# Design review: a minibinder against an Alcaligenaceae toxin

The target is the toxin component of a putative toxin-antitoxin system from Alcaligenaceae.

Target sequence: MIPLVVTPRIRAKLEEKHRVQELEVMECFLNHEGKYLEDDREEHLTDPPTLWFVGETYRGRRLKIVFVCRDGSLYLKSAFEADTAAERIYAAKTK

Starting binder: QESAFAKLYKKLMKLANSPFKKAIAPLLFLYMQYLASRLQEARESGASPEEIEEREEEYEAALEAMERKVERAEKRARRGGGSDDEADVQ

Structure prediction before any mutation:
């Protein structure tokens, strides 16, 4: 069982577009103590639901992480630097 | 002592009560292996002493962070909380 699944398509986007390392994504999951939010922009029902959070790497880099948890594995959908809007929304919804 | 990681891994798996938490211990194992590999590569490539020390500090910091996470989870389970978030009431 692979704990973090990153497809080739997602891996390419992490490296080329977002400049995010898989190591940094792992750190966000391992360091996170807060809640995970459901993706309210997705109209399709998912089972299990698509979740997201704003996490922090070991070096303090803030990333928005979007994923699905299925059968004991985390399937990464997107990861990129959190902008001001993402930080504000996450903080407001996890008070 | 030579099995500190193995002890932490077992504790995390025993405390896992959701599909998400069941992924955390294997993820930590993968992350720790990656850090160890980076340290080994730095040593074999003749990296500066500063770089080697940074790799060593990364590994030790990750292990310490995991130890704290396990200790907090054990305290919650021992107090008999019905959920992981019982202490977060607003």
């Amino acid at each position: 069982m692979i704990p973090l699944v990153v497809t080739p398509r997602i891996r390419a986007k992490l490296e080329e577009k977002h400049r995010v390392q898989e190591l940094e994504v792992m750190e966000c999951f391992l360091n996170h103590e807060g809640k995970y939010l459901e993706d309210d922009r997705e109209e399709h029902l998912t089972d299990p639901p698509t979740l997201w959070f704003v996490g922090e790497t070991y070096r303090g880099r803030r990333l928005k992480i979007v994923f699905v948890c299925r059968d004991g594995s985390l399937y990464l959908k997107s990861a990129f630097e959190a902008d001001t809007a993402a930080e504000r929304i996450y903080a407001a919804k996890t008070k | 002592q030579e099995s500190a990681f193995a002890k932490l891994y077992k504790k995390l798996m025993k405390l896992a009560n959701s599909p998400f938490k069941k992924a955390i211990a294997p993820l930590l194992f993968l992350y720790m292996q990656y850090l160890a590999s980076r340290l080994q590569e730095a040593r074999e490539s003749g990296a500066s002493p500063e770089e080697i020390e940074e790799r060593e500090e990364e590994y030790e910091a990750a292990l310490e962070a995991m130890e704290r996470k396990v200790e907090r989870a054990e305290k919650r389970a021992r107090r008999g909380g019905g959920s992981d978030d019982e202490a977060d009431v607003q």

All structures and binding outcomes here are computed predictions, not experimental measurements.

## The binder's tail and helix 2

Step 1 makes the swap Glu86→Leu in the binder's C-terminal tail, where the glutamate has no lasting contact with the target. The design ranks about the same, and the starting binder remains the running best. The leucine finds no regular partner either, which may explain the indifference, although binder Asp88 gains a backbone hydrogen bond with target Tyr36.

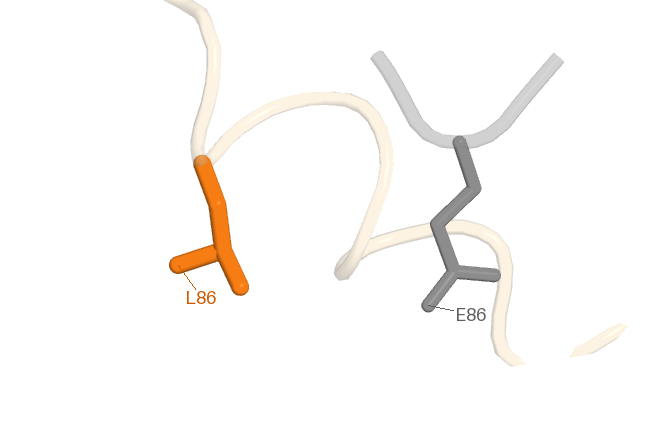
Glu86→Leu, with the old binder laid onto the new pose, the old side chain gray and the new one orange; target residues, blue in close-ups, are too distant to appear. In every panel, a dashed line is a polar contact in that particular model; the text counts only contacts that most of the models share.

Step 2 tries Tyr31→Gly in helix 2. The tyrosine lies against target Leu23, Met26, Glu27 and Leu30 and hydrogen-bonds to Glu27. The swap is predicted to be tolerated, with no gain, and is not kept. Glycine only grazes target Met26 and Leu30, but binder Phe20, Ile24 and Met32 pick up contacts that may offset the missing ring.

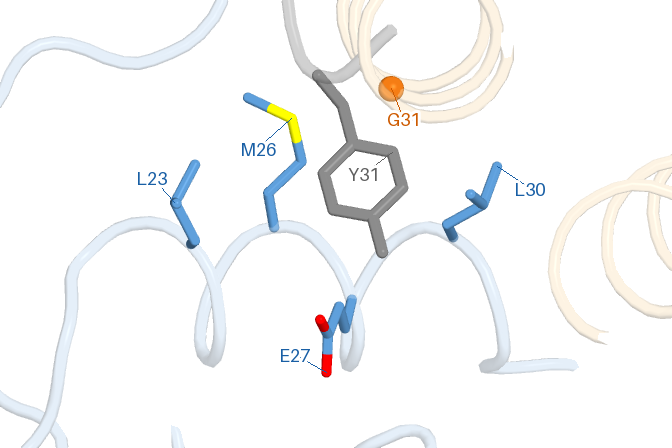
Tyr31→Gly beside target Leu23, Met26, Glu27 and Leu30.

## Helix 3 and the surface around target Glu27 and Leu30

Step 3 combines Glu58→Arg + Glu86→Leu + Val89→Arg, at one helix 3 site and two tail sites that have no consistent hold on the target. The combination is predicted to boost binding greatly and becomes the running best. Binder Arg58 forms a salt bridge with target Glu27 and rests against target Tyr58, despite the like charge of target Arg59 nearby. In the tail, Leu86 only brushes the target and Arg89 stays free. Arg58 is thus the likeliest contributor, though it is not tested alone.

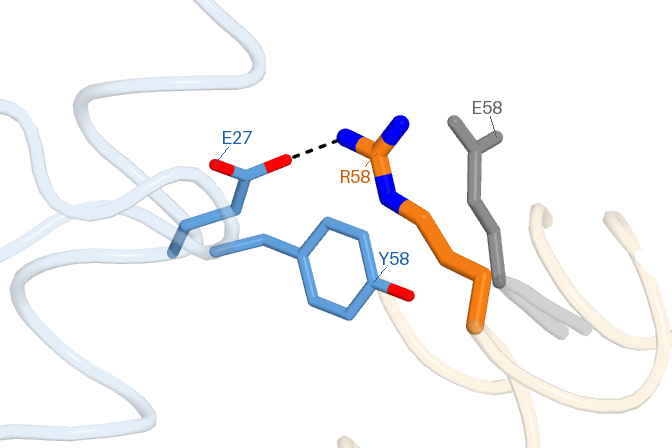
Glu58→Arg with target Glu27 and Tyr58.

Step 4 introduces Ala62→Asp one turn along helix 3, where the alanine lightly touches target Leu30. The design ranks far worse and is dropped. It cannot be placed reliably on the target, so there are no new contacts to read. A carboxylate may be costly to strip of water beside that leucine.

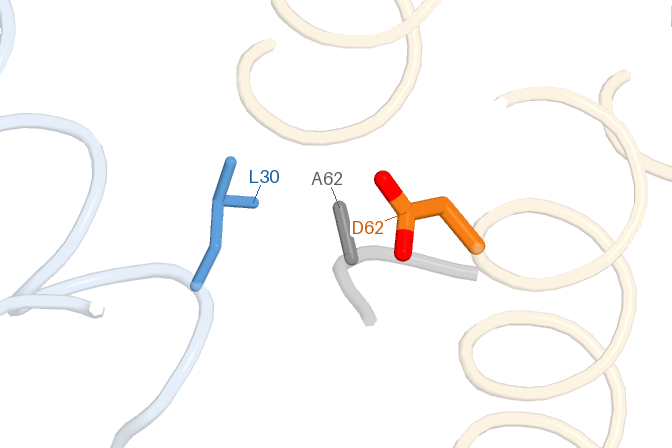
Ala62→Asp near target Leu30.

Step 5 applies Pro26→Ser + Arg58→Tyr + Lys69→Val. The proline sits against target Pro3, the arginine engages target Glu27 and Tyr58, and the lysine lies on target Leu30 while hydrogen-bonding to the target backbone at Phe29 and His32. Together the swaps are predicted to be severely damaging, and the running best stands. The new tyrosine still meets target Tyr58, but the salt bridge and the lysine's hydrogen bonds vanish, and serine and valine make only faint contact. Any of these losses could matter.

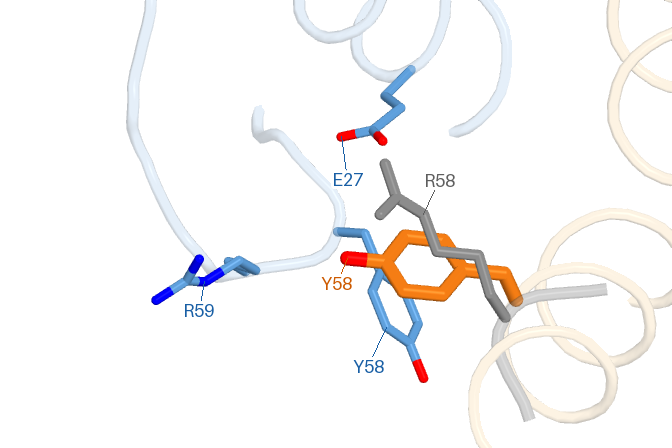
Arg58→Tyr among target Glu27, Tyr58 and Arg59.

In step 6, Leu28→Arg replaces a helix 2 side chain that nestles against target Phe29 and Leu30. It is predicted to diminish binding sharply and is discarded. The binder adopts a different pose, with the arginine touching target Leu30 and hydrogen-bonding to its backbone, but leaving target Phe29. The original nonpolar site probably cannot house a long, charged side chain.

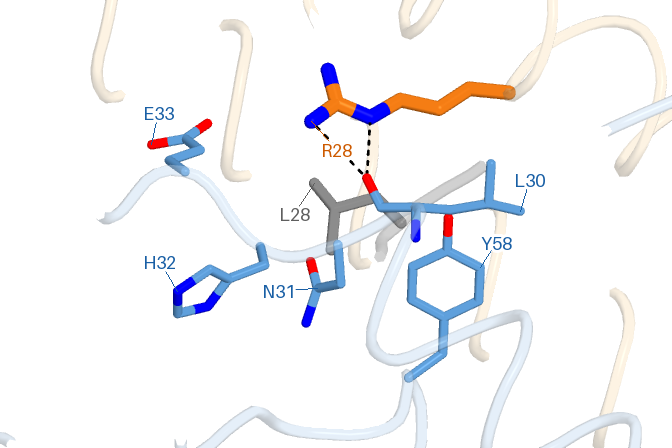
Leu28→Arg, with the old binder laid onto the new pose, beside target Leu30, Asn31, His32, Glu33 and Tyr58.

Step 7 tests Arg68→Tyr in helix 3, where the arginine forms a salt bridge with target Glu33. The variant ranks far below the running best and is set aside. Tyrosine lies against that glutamate but cannot pair with its charge, and binder Leu28, Ala61 and Lys69 also lose contacts. The salt bridge may help to seat the helix.

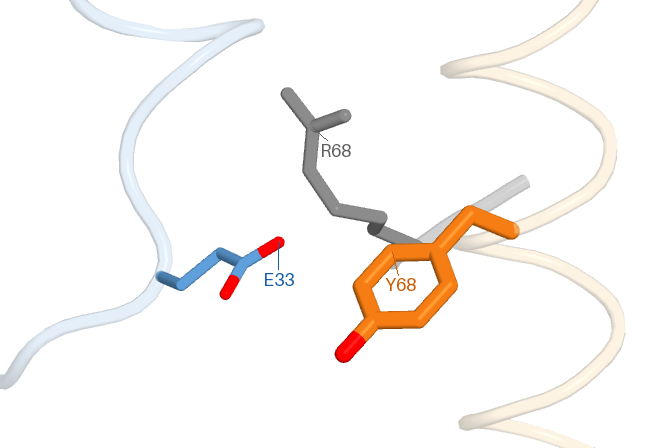
Arg68→Tyr next to target Glu33.

## The target's Leu74 strand and the face of helix 3

Step 8 makes the swap Ala23→Pro in helix 2, where the alanine fits against target Gly72 and Leu74. It ranks worse and is not adopted. Proline keeps those partners and adds target Cys69 and Ser73, while binder Phe20 loses target Leu74. Lacking a backbone amide hydrogen, proline may disturb the helix enough to outweigh its wider reach.

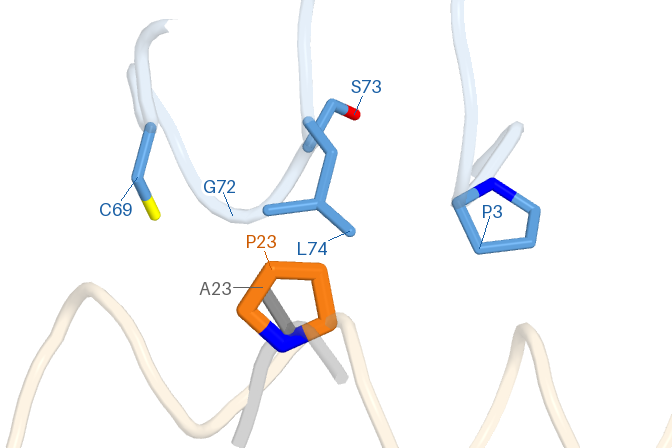
Ala23→Pro with target Pro3, Cys69, Gly72, Ser73 and Leu74.

Step 9 brings Met66→Ile to helix 3, at a methionine that just skims target Leu30. The swap is predicted to be damaging, so methionine stays. Isoleucine makes fuller contact with that leucine, but binder Leu28 parts from target Phe29. A rigid, β-branched side chain may fit less easily here than a flexible one.

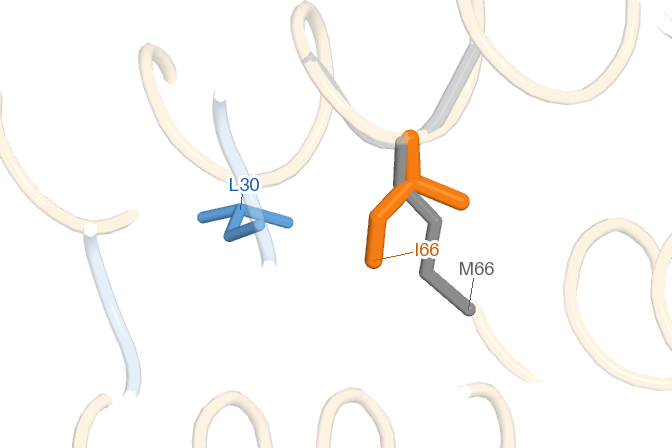
Met66→Ile beside target Leu30.

Step 10 joins Arg58→Glu + Asp85→Glu + Leu86→Glu. Beforehand, the arginine holds target Glu27 and Tyr58, the aspartate lies on target Tyr36 and pairs with its backbone, and the leucine grazes target Lys35, Tyr36 and Leu51. The set ranks far worse and is rejected. None of the glutamates settles on the target, the pose shifts, and binder Arg68 loses its salt bridge. Repulsion from acidic target residues is plausible, but the helix and tail effects cannot be separated.

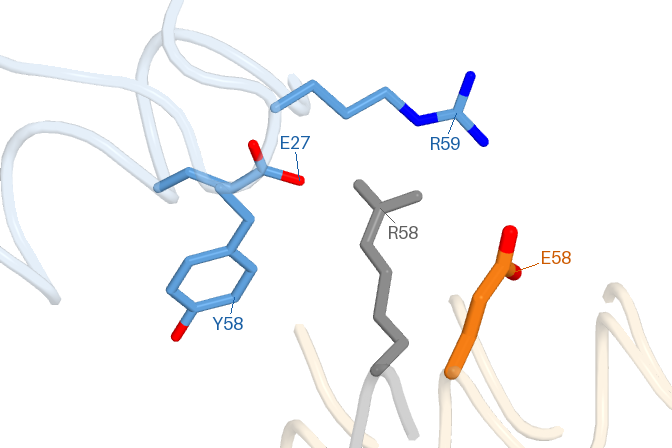
Arg58→Glu with target Glu27, Tyr58 and Arg59.

Step 11 tries Ala62→Val, at the alanine in light contact with target Leu30. This is predicted to diminish binding greatly, and alanine is retained. Valine brushes target Tyr58 instead, binder Arg58 loses its bridge to target Glu27, and the contacts of helix 2 rearrange. Since aspartate also fares badly here, limited room is a likelier common cause than charge.

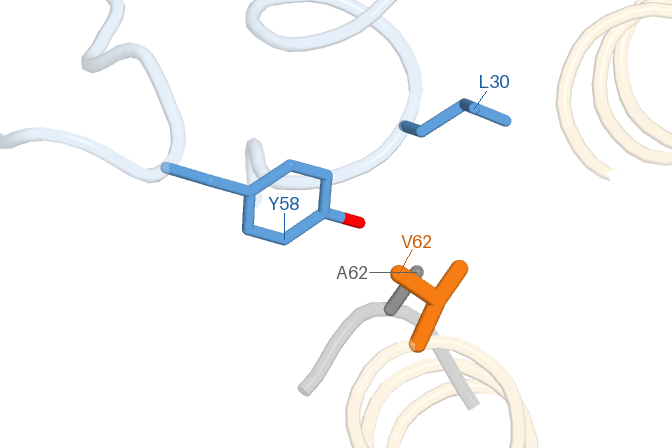
Ala62→Val near target Leu30 and Tyr58.

## The middle of helix 2 and the patch at target Tyr58

Step 12 makes the swap Leu27→Val in helix 2, where the leucine contacts target Pro3, Leu4, Met26 and Phe29. It is predicted to be advantageous and becomes the running best. Valine trades target Phe29 for Leu74 and keeps the other partners. Binder Leu30 regains target Met26, while binder Phe20 leaves target Leu74. The shorter side chain may let the helix settle more snugly on this nonpolar surface.

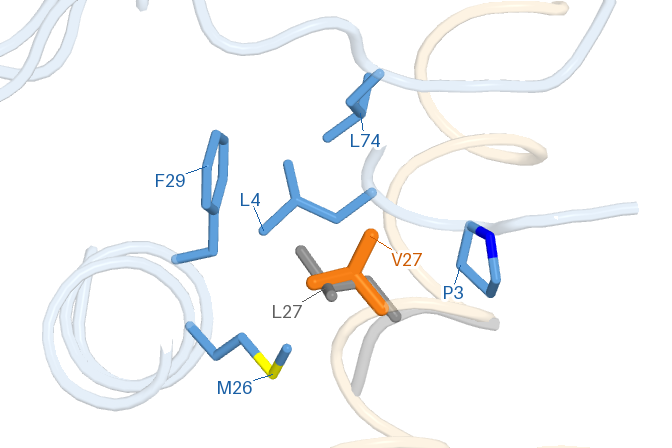
Leu27→Val among target Pro3, Leu4, Met26, Phe29 and Leu74.

Step 13 combines Tyr34→Arg + Arg58→Asn + Leu86→Phe. The tyrosine rests on target Leu23, the arginine on target Glu27 and Tyr58, and the leucine now on target Tyr36 and Leu51. The design ranks about level with the running best, which stays. Binder Arg34 reaches target Leu23 and Met26, the phenylalanine keeps the leucine's partners, and binder Asn58 makes a backbone hydrogen bond with target Tyr58. The salt bridge to target Glu27 seems dispensable here, perhaps because the new contacts compensate.

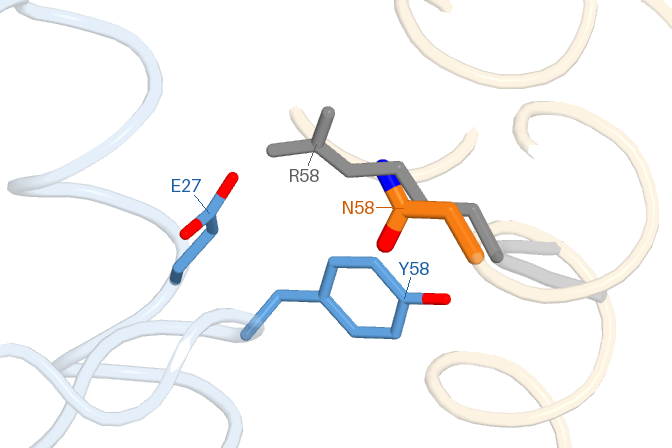
Arg58→Asn beside target Glu27 and Tyr58.

Step 14 applies Glu57→Lys + Arg58→Lys + Gln90→Val. The glutamate grazes target Tyr58, the arginine engages that ring and target Glu27, and the glutamine brushes target Asp40 and Lys93. The swaps are predicted to be highly damaging and are not kept. Binder Lys58 preserves both salt bridge and ring contact, and Lys57 still grazes the ring. In the tail, Val90 comes free and Asp85 loses its backbone bond to target Tyr36. These modest changes do not clearly explain so large a drop.

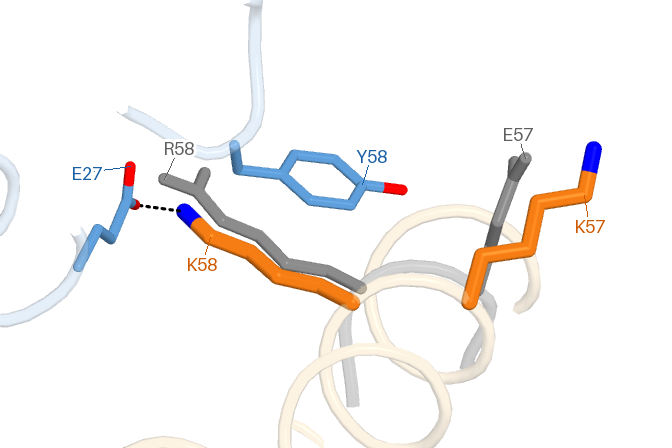
Glu57→Lys + Arg58→Lys with target Glu27 and Tyr58.

Step 15 tests Arg58→Leu + Met66→His + Gln90→Glu, replacing the same arginine and glutamine along with the methionine that skims target Leu30. Ranking far worse, the variant is dropped. No dependable bound arrangement emerges, so contacts cannot show which swap is responsible.

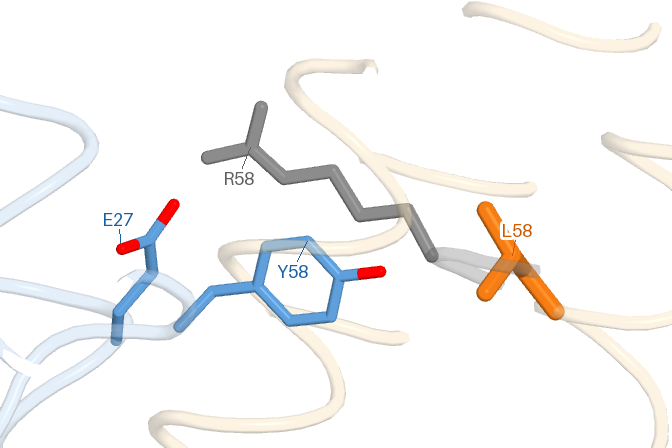
Arg58→Leu, with the variant laid onto the earlier design's pose, near target Glu27 and Tyr58.

## Around target Tyr36 and Leu30

Step 16 introduces Phe20→Leu in helix 2, where the ring sits among target Tyr36, Leu51, Phe67 and Cys69. The swap is predicted to boost binding and is carried forward in the running best. Leucine has the same partners, so the contacts alone do not explain the gain. A smaller, more pliable hydrophobic group may simply fit better.

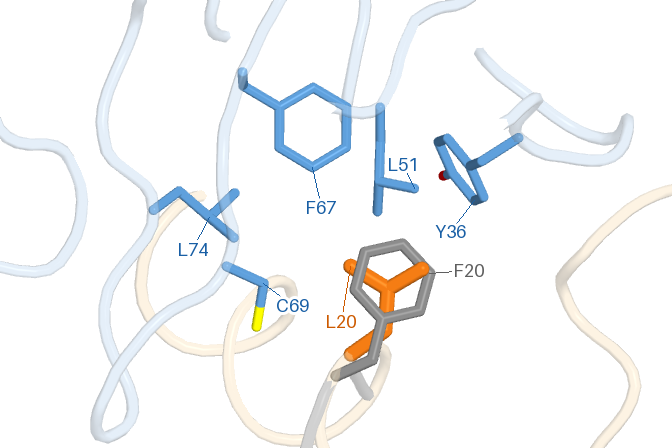
Phe20→Leu among target Tyr36, Leu51, Phe67, Cys69 and Leu74.

Step 17 tries Ala87→Val in the tail, where the alanine touches target Lys35 and pairs with the backbone of target Tyr36. The ranking hardly moves, and the running best is unchanged. Valine lies against target Glu38, while binder Leu86 takes up the backbone pairing. Binder Asp88 bonds to the backbone of target Glu38, and binder Arg89 bridges to target Asp40. The tail appears to slide into a comparable register.

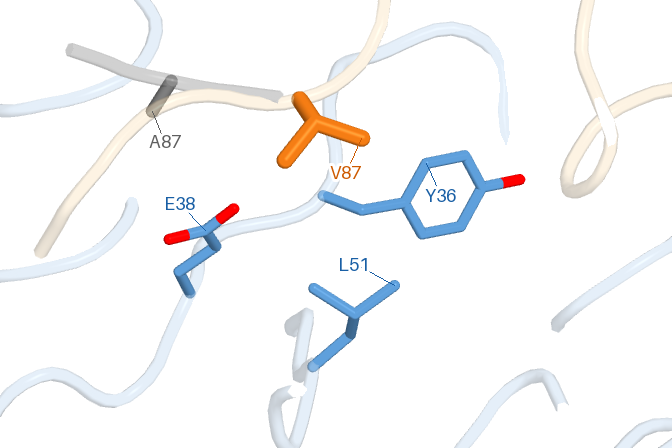
Ala87→Val, with the old binder laid onto the new pose, beside target Tyr36, Glu38 and Leu51.

Step 18 makes the swap Ala65→Gln in helix 3, at an alanine resting on target Leu30. It is predicted to be tolerated, without benefit, and is left out. Glutamine keeps that contact and extends to target Asn31, suggesting that there is spare room here.

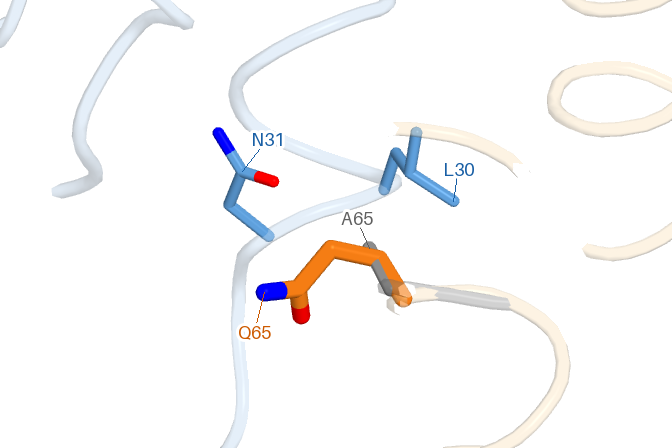
Ala65→Gln with target Leu30 and Asn31.

## The whole interface

The best design overall comes from step 16 and ranks far better than the start. It carries Phe20→Leu + Leu27→Val + Glu58→Arg + Glu86→Leu + Val89→Arg.

Final binder: QESAFAKLYKKLMKLANSPLKKAIAPVLFLYMQYLASRLQEARESGASPEEIEEREERYEAALEAMERKVERAEKRARRGGGSDDLADRQ

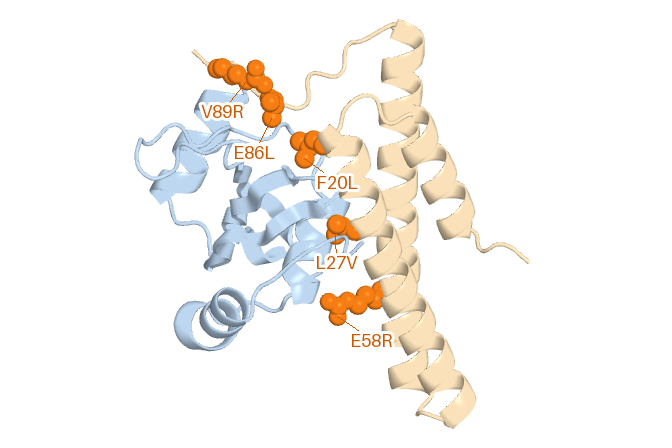
The final complex, with the target pale blue, the binder pale orange and side chains that differ from the start as orange spheres.

The predictions favor a binder whose helix 2 presents modest hydrophobic side chains: Leu20 against target Tyr36, Leu51, Phe67 and Cys69, Ala23 by target Leu74, Val27 against target Pro3, Leu4 and Met26, and Leu28 on target Phe29 and Leu30. Binder Tyr31 is less essential than its broad contact suggests.

On helix 3, they favor a small Ala62, a flexible Met66 and a positive Arg68 facing target Glu33. Binder Arg58 near target Glu27 and Tyr58, and binder Lys69 against the target backbone, are reasonable to keep, though both are changed only alongside other swaps. The tail runs along target Tyr36 through backbone hydrogen bonds and accepts some side-chain variation.

The predictions weigh against arginine at binder position 28, proline at 23, larger residues at 62, isoleucine at 66, tyrosine at 68, and glutamates placed together at 58, 85 and 86.